Researcher: The target is a bacterial nuclear transport factor 2 family protein.

Target sequence: MTEQDVQDWLDAYGQAWVEGDADQAAALFSDIATYRETPFDDAMRGRGEIREYWQKNAADAQIDVEFSSQVWAVNDDTAIAGWQACFTRKASRTRVELDGTFKLVFSGGSGTLLCMRLEEWWHIRES

Starting minibinder sequence: MEEEKLKELLEFKLDWFSDTGFSEEAVELMAAFLVRQEFNNGREDGLFSRDELKERLRERQAQ

Predicted complex (target, then binder):
Amino acid sequence: MTEQDVQDWLDAYGQAWVEGDADQAAALFSDIATYRETPFDDAMRGRGEIREYWQKNAADAQIDVEFSSQVWAVNDDTAIAGWQACFTRKASRTRVELDGTFKLVFSGGSGTLLCMRLEEWWHIRES
Amino acid sequence: MEEEKLKELLEFKLDWFSDTGFSEEAVELMAAFLVRQEFNNGREDGLFSRDELKERLRERQAQ
Repeated sequence: MTEQDVQDWLDAYGQAWVEGDADQAAALFSDIATYRETPFDDAMRGRGEIREYWQKNAADAQIDVEFSSQVWAVNDDTAIAGWQACFTRKASRTRVELDGTFKLVFSGGSGTLLCMRLEEWWHIRES
Repeated sequence: MEEEKLKELLEFKLDWFSDTGFSEEAVELMAAFLVRQEFNNGREDGLFSRDELKERLRERQAQ
């Protein structure tokens, strides 16, 4: 697994967020993946829970999404990345800015890279 | 007392990064992120300098 493979995956993740497309987002994960939004929360498990989370909290709730990312480290099937996002909350019309990091574990399958485990934490600013 | 809690949280974050091998470039980026996060939490001077954070990251690679 190369840095470019991970960057391509992150670009697809960002595109799903920009487009507000929970199906595209869920397709980036294995069917048994775990997704932990903060290190203190329980993980979501499987594509169904990940899709539902994305539909409710991103696609239905946000507009004018921007995303960027940078691969920081790759070792075997594990990657660490930095990322930045901003969006407008539909309900409050406040602008949100995020500065975050991902720890990603990928499956070793052939073809398209699928994430098996996503862990993140971030700092948030709203205006 | 508050400072001790912030140090414990920082140690957790440093450990969280420890699952990968670190290049010197990765160490720089991780340390910069940690400094930005302290600033975003309202701490202008932080608990540790960028150089101290890099050293702590390097120590975890040696374990």

Modeller: All structures and outcomes here come from computational prediction, and real binding may differ.

Researcher: What does L29P do to the binder?

Modeller: It is predicted to weaken binding. In the second helix, L29 rests against target W72, and with proline the candidate has no reliable placement on the target. Proline lacks a backbone NH and can disturb a helix, which this design may not tolerate. The starting design remains the template, our best so far.

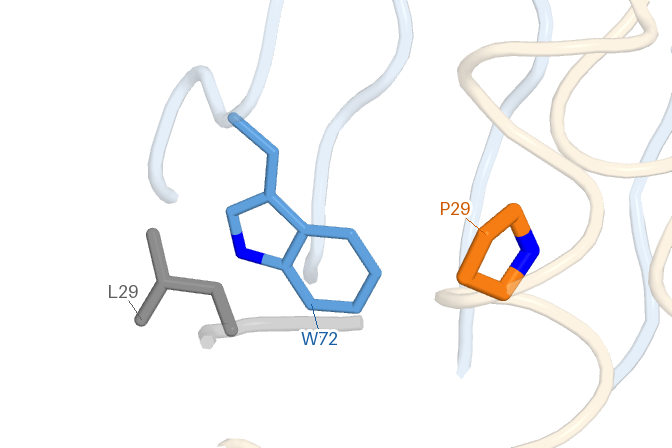
L29P near target W72, overlaid on the template's pose, with the old side chain gray, the new one orange and target residues blue. Dashes in these pictures mark polar contacts in a single prediction; some don't hold up in repeat predictions, and the text doesn't count them.

Researcher: What about F12Y, A26S, L29S and Q61L together?

Modeller: This candidate is predicted to destabilize the complex. In the template, first-helix F12 lies against target P39, A26 and L29 sit by target W72, and Q61 makes no lasting contact. The candidate's pose is uncertain. Adding hydroxyl groups beside nonpolar target side chains may be unfavorable, but no single substitution can be blamed.

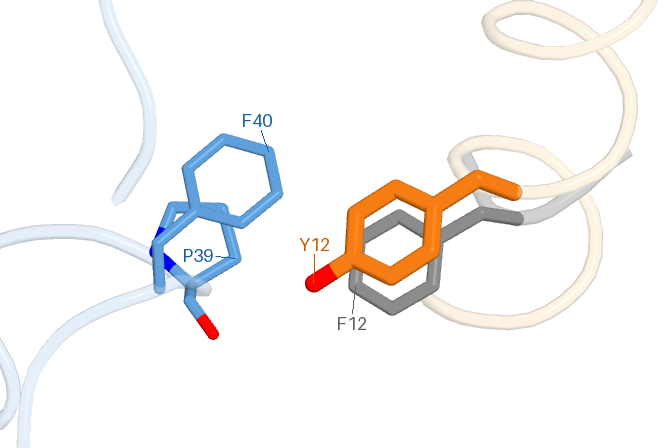
F12Y beside target P39 and F40.

Researcher: And T20G, F33W, Q37Y and R43F?

Modeller: They are predicted to strengthen binding, so this becomes the template. In the second helix, W33 keeps phenylalanine's contacts with target W72, D99, G100, T101 and W121, and extends to W122 and H123. It also hydrogen bonds to target D99, including its backbone, using an indole NH that phenylalanine lacks. Y37, like the glutamine, lies against target W121 and H123. In the loops, G20 gives up close packing on target T78 and I80, and position 43 stays off the interface. Binder L9 now meets target F40, while binder K13 and N40 gain hydrogen bonds to target T101 and H123, respectively. The credit belongs to the set.

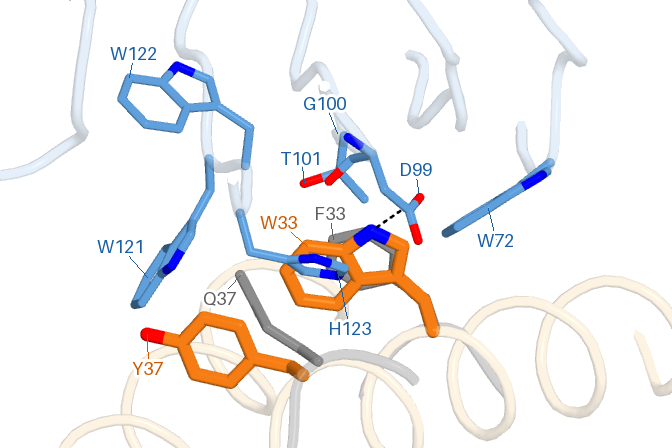
F33W and Q37Y with target W72, D99 to T101 and W121 to H123.

Researcher: What happens with L29P on this template?

Modeller: Here it is predicted to stabilize the complex, and it is carried forward. P29 keeps leucine's contact with target W72, and binder A26 now settles against that ring too. Binder D19 loses its packing on target K103 but keeps their salt bridge. Perhaps the revised interface holds the helix well enough for proline's compact ring to fit. The same substitution can have opposite effects in different backgrounds.

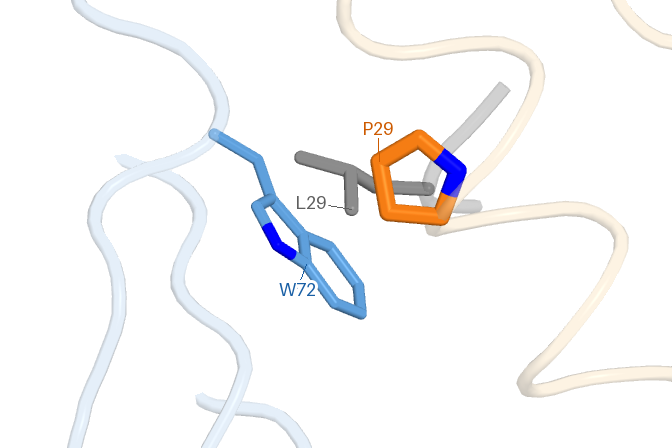
L29P next to target W72.

Researcher: How do K13A, P29L, W33F and R36H fare?

Modeller: Much weaker binding is predicted, with no dependable pose, so the template stands. Its K13 hydrogen bonds to target T101, and its W33 and R36 both engage target D99, the arginine through a salt bridge. The replacements are poorly equipped for these polar contacts, which may matter alongside the reversal of P29 at target W72.

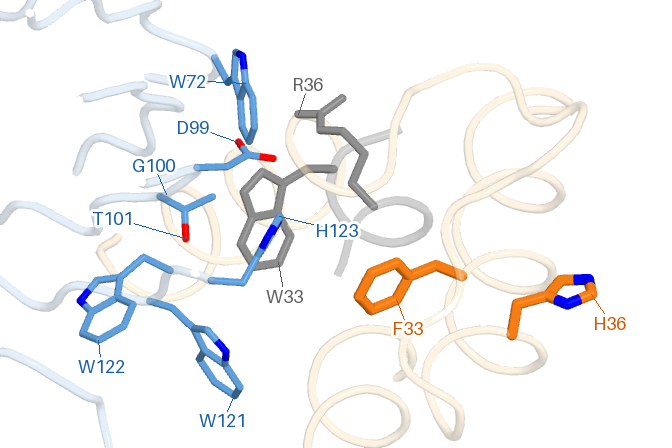
W33F and R36H overlaid on the template's pose, near target W72, D99 and W121.

Researcher: What about K13E, W16E and P29N?

Modeller: These are predicted to destabilize the complex severely. The template's W16, in the first helix, spreads over target T101, F102, K103 and E119, hydrogen bonding to the last two. The candidate has no convincing placement. Glutamate offers little of that ring surface, and the added negative charges may repel target E119. Asparagine is also a more polar neighbor for target W72.

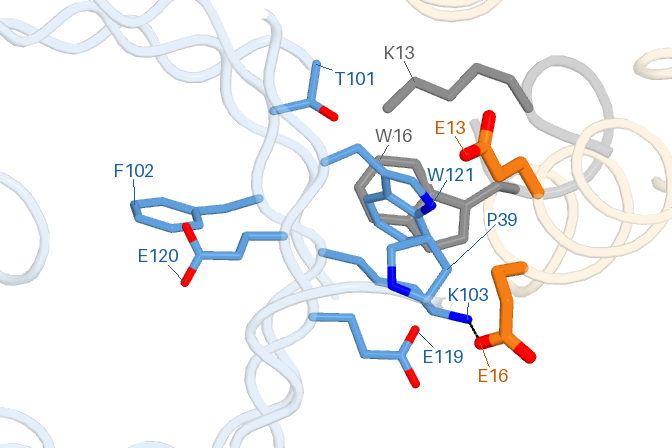
W16E and K13E near target T101, K103, E119 and W121.

Researcher: And K13S, W33Y and R36K?

Modeller: The combination is predicted to weaken binding greatly, and its pose is unresolved. Tyrosine is still aromatic and lysine still positive, but their geometry may not reproduce the template's bonds to target D99. Serine probably falls short of target T101 and W121, which K13 reaches.

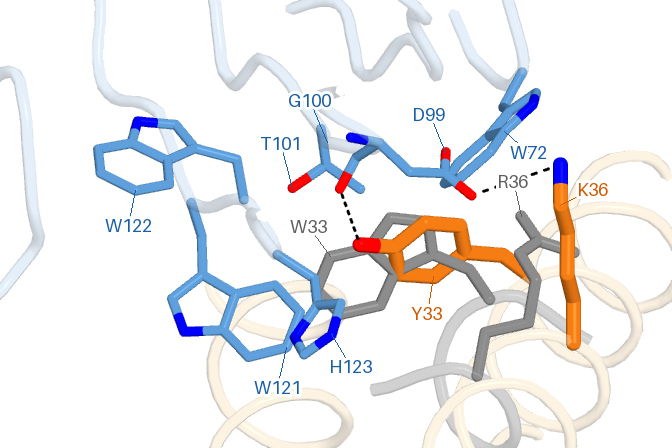
W33Y and R36K with target D99, W121 and neighboring residues.

Researcher: What comes of F12G, F17R and F39Y?

Modeller: They are predicted to destabilize the complex sharply, leaving no trustworthy pose. The template's F12 covers target P39, F40 and W121, and its F17 covers target W72, I80 and T101. Glycine removes one ring and arginine brings charge to the other's largely nonpolar site, both plausible costs. Binder F39 has no stable target contact to lose.

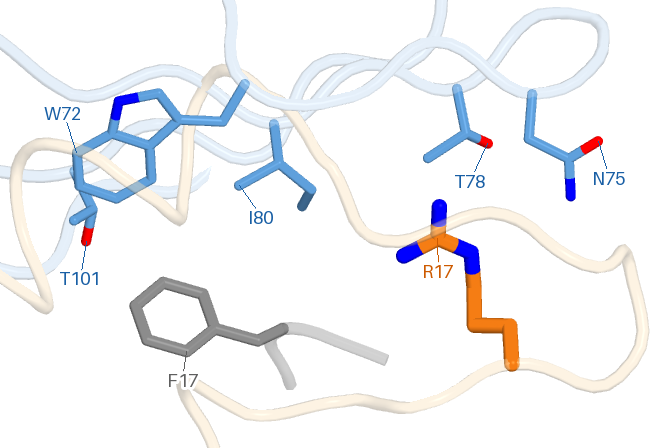
F17R overlaid on the template's pose, near target W72, I80 and T101.

Researcher: Suppose F12G comes with G20M and A26V?

Modeller: That is also predicted to weaken binding greatly, again without a settled pose. Besides the loss of the F12 ring, larger side chains might crowd the loop at G20, which grazes target N75 and T78, or the spot where A26 meets target W72.

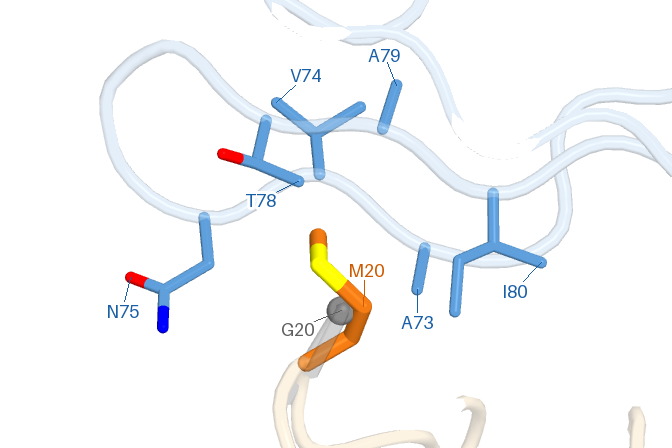
G20M near target A73, N75, T78 and I80.

Researcher: How about L6M, K13Q, G20T and Y37F?

Modeller: This set is predicted to weaken binding. T20 gains a backbone hydrogen bond to target N75 and packs against target T78 and I80. However, Q13 and F37 keep their packing while losing hydrogen bonds to target T101 and W121, respectively. Those losses may outweigh the loop's gains. Position 6 stays off the interface.

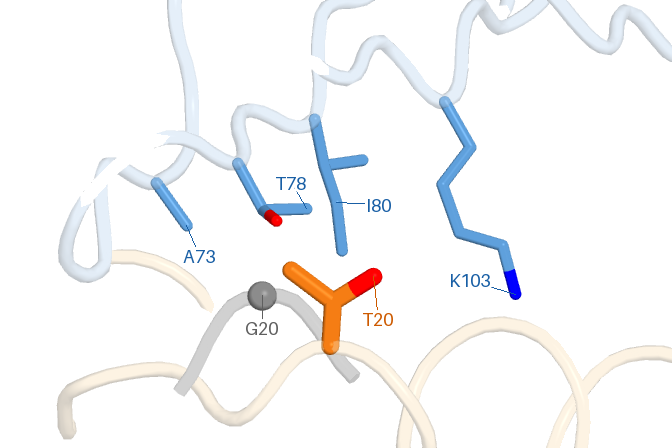
G20T with target A73, T78, I80 and K103.

Researcher: What do D19S, F22L, P29F and R36N do?

Modeller: They are predicted to destabilize the complex markedly, and the binder's placement is uncertain. Neutral serine and asparagine cannot form the template's salt bridges, from D19 to target K103 and from R36 to target D99. Phenylalanine may also be bulky beside target W72, while the original F22 only brushes target A73.

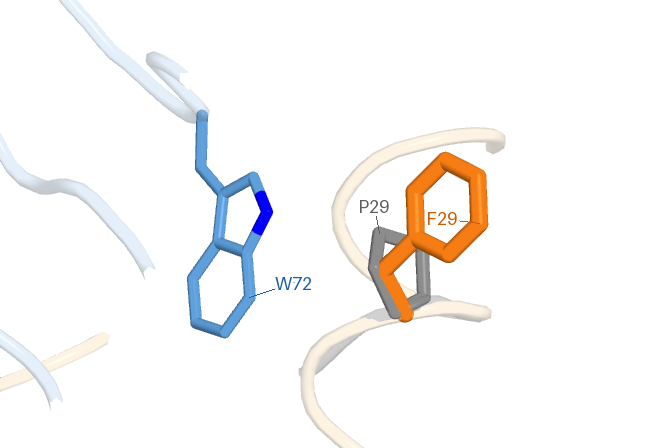
P29F overlaid on the template's pose beside target W72.

Researcher: And K5R, L14I and L47V?

Modeller: Together they are predicted to strengthen binding, giving a new template. R5 and I14 are in the first helix and V47 is in a loop. None of these positions contacts the target consistently, before or after, so the contacts do not explain the gain.

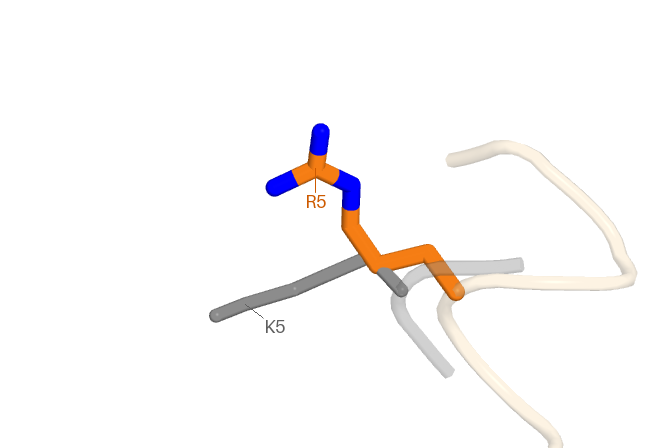
K5R, with no target residue close enough to draw.

Researcher: What about L9M, F12L, A26E and N40Y?

Modeller: A large weakening of binding is predicted. M9 and L12 still touch target W121, but both lose target F40, and L12 loses target P39 as well. E26 shifts from target W72 to A73, and Y40 keeps asparagine's contact with target H123. Binder F22 gains packing on target A73 and I80, which apparently cannot make up for leaving the target's P39 and F40 loop.

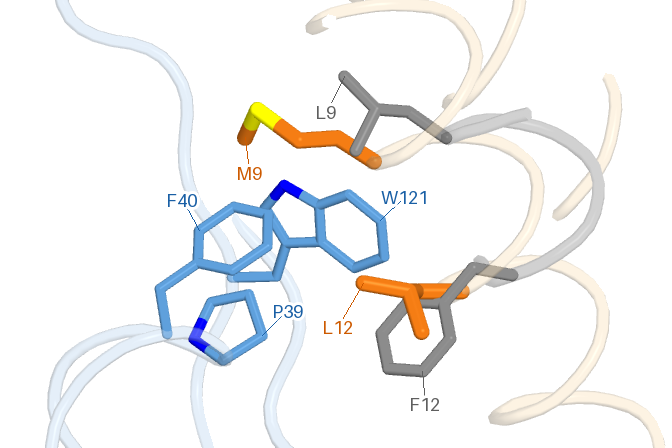
F12L and L9M with target P39, F40 and W121.

Researcher: How does a candidate with F17W, D19L and Y37S do?

Modeller: It is predicted to destabilize the complex substantially. W17 keeps phenylalanine's contacts and adds a hydrogen bond to target T101, but binder K13 loses its hold on that residue. L19 trades the salt bridge to target K103 for packing on target A73, N75, T78 and I80. S37 loses target W121, and binder L9 loses target F40. The new contacts seem a poor exchange for the old.

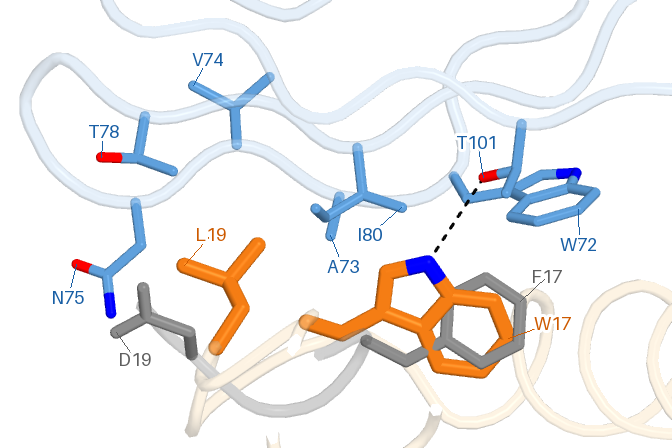
F17W and D19L near target W72, N75, T78, I80 and T101.

Researcher: What does Y37L do alone?

Modeller: It is predicted to weaken binding. Leucine still touches target H123 but loses tyrosine's packing and hydrogen bond with target W121. Binder W33 also loses target G100, and binder N40 loses target H123. This suggests that tyrosine's ring and hydroxyl help seat this stretch of helix.

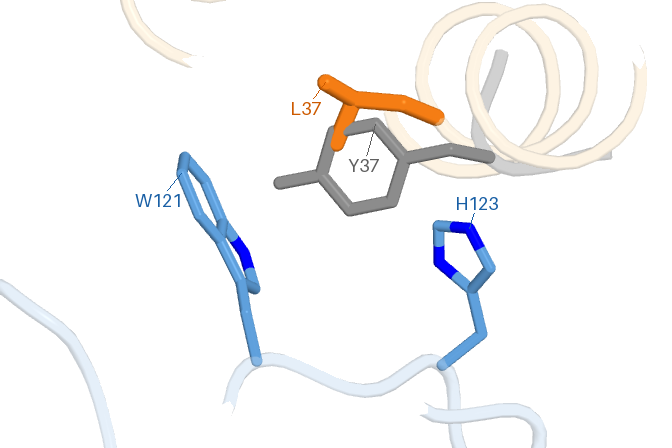
Y37L beside target W121 and H123.

Researcher: And W33F alone?

Modeller: That single substitution is predicted to weaken binding greatly. Phenylalanine still reaches target W72, D99, G100, T101 and H123, but loses target W121 and W122 and the hydrogen bonds to D99. This isolates the value of W33 in the template, which probably comes from both its broader ring and its NH.

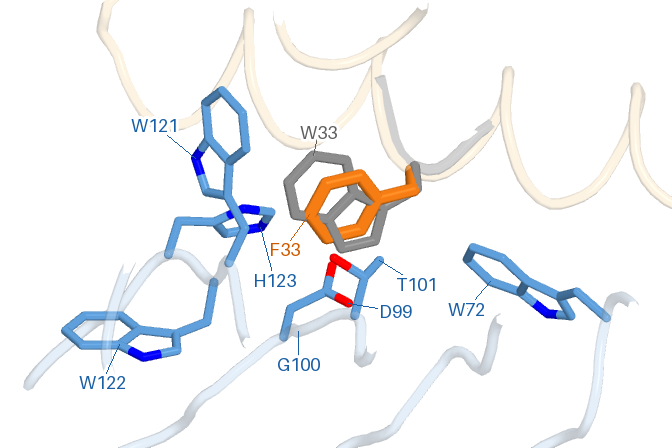
W33F with target W72, D99 to T101 and W121 to H123.

Researcher: What about F12L, G21A, R36Q and Y37V?

Modeller: These are predicted to destabilize the complex considerably. Loop residue A21 packs more closely on target N75, but L12 leaves the interface, Q36 loses the salt bridge to target D99, and V37 loses target W121. Binder W33 also loses a hydrogen bond to target D99, while binder K13 and N40 lose packing. Both helices appear to loosen.

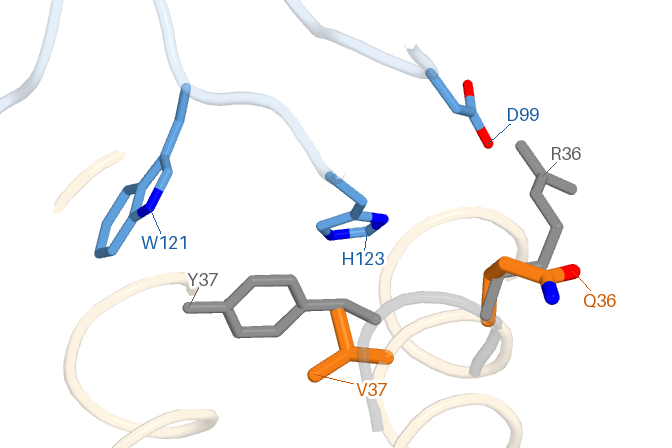
Y37V and R36Q near target D99, W121 and H123.

Researcher: What does M30Y do?

Modeller: It is predicted to weaken binding drastically. The template's M30, in the second helix, fits against target W72 and I80, whereas the candidate has no credible pose. A rigid ring with a polar tip may not fit where flexible methionine does.

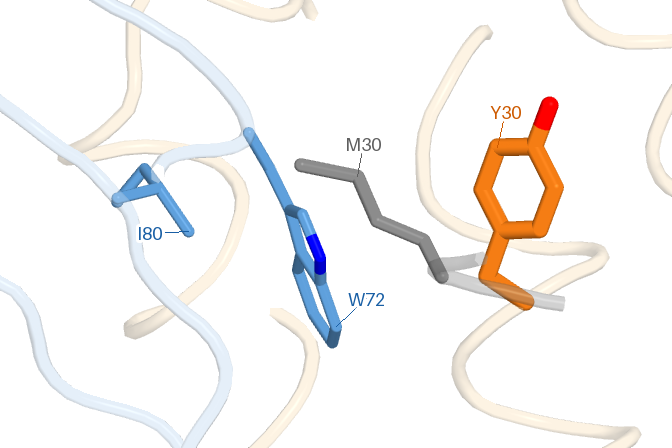
M30Y overlaid on the template's pose near target W72 and I80.

Researcher: And F17L, W33R and R36Y?

Modeller: They are predicted to destabilize the complex heavily, with no clear placement. Leucine offers target W72 and I80 less surface than F17, and tyrosine cannot form a salt bridge with target D99. R33 could in principle pair with that aspartate, but probably cannot replace tryptophan's broad packing.

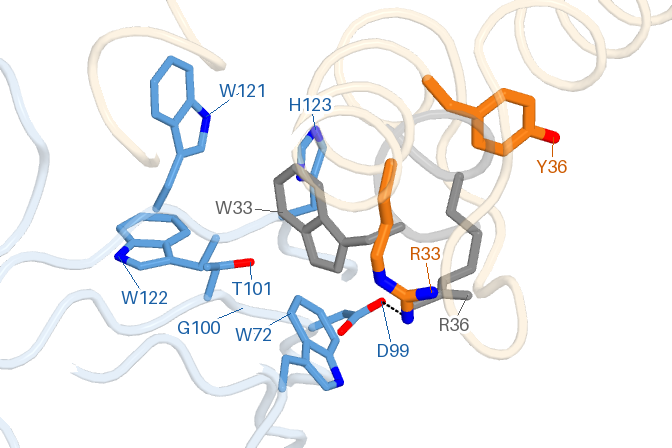
W33R and R36Y with target W72, D99, W121 and neighboring residues.

Researcher: Which design is best overall?

Modeller: The template carrying K5R, L14I, T20G, L29P, F33W, Q37Y, R43F and L47V. It is predicted to bind far more strongly than the starting design, with a confidently modelled interface.

Final sequence: MEEERLKELLEFKIDWFSDGGFSEEAVEPMAAWLVRYEFNNGFEDGVFSRDELKERLRERQAQ

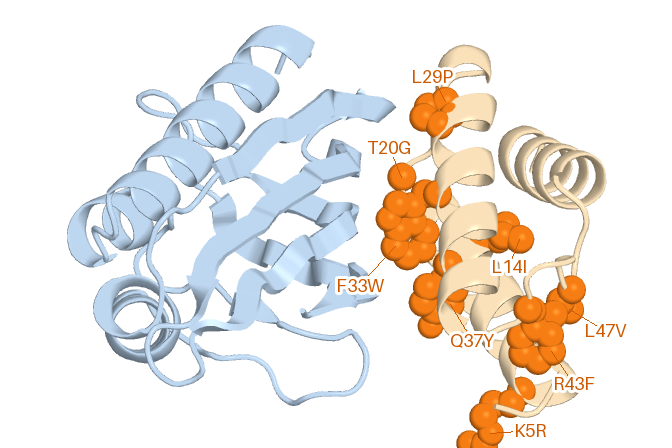
The final complex, with the target pale blue, the binder pale orange and side chains that differ from the start as orange spheres.

Researcher: What does this target want from a binder?

Modeller: The predictions favor two helices laying nonpolar side chains across the target's strands, secured by specific polar contacts. Single substitutions give the clearest evidence: tryptophan at binder position 33 to span target W72 to W121 and bond with D99, tyrosine at 37 for target W121 and H123, and methionine rather than tyrosine at 30 for target W72 and I80. Proline at 29 is favored only in the revised interface.

Less directly, combined substitutions support keeping binder L9 and F12 on the target's P39 and F40 loop, aromatic W16 and F17 on the strands, and a small A26 beside target W72. They also favor binder K13 bonding to target T101, with acidic D19 and basic R36 facing target K103 and D99, respectively. The predictions argue against shrinking the interface aromatics, adding bulk or charge beside target W72, and trading hydrogen bonds or salt bridges for extra packing near target N75 and T78.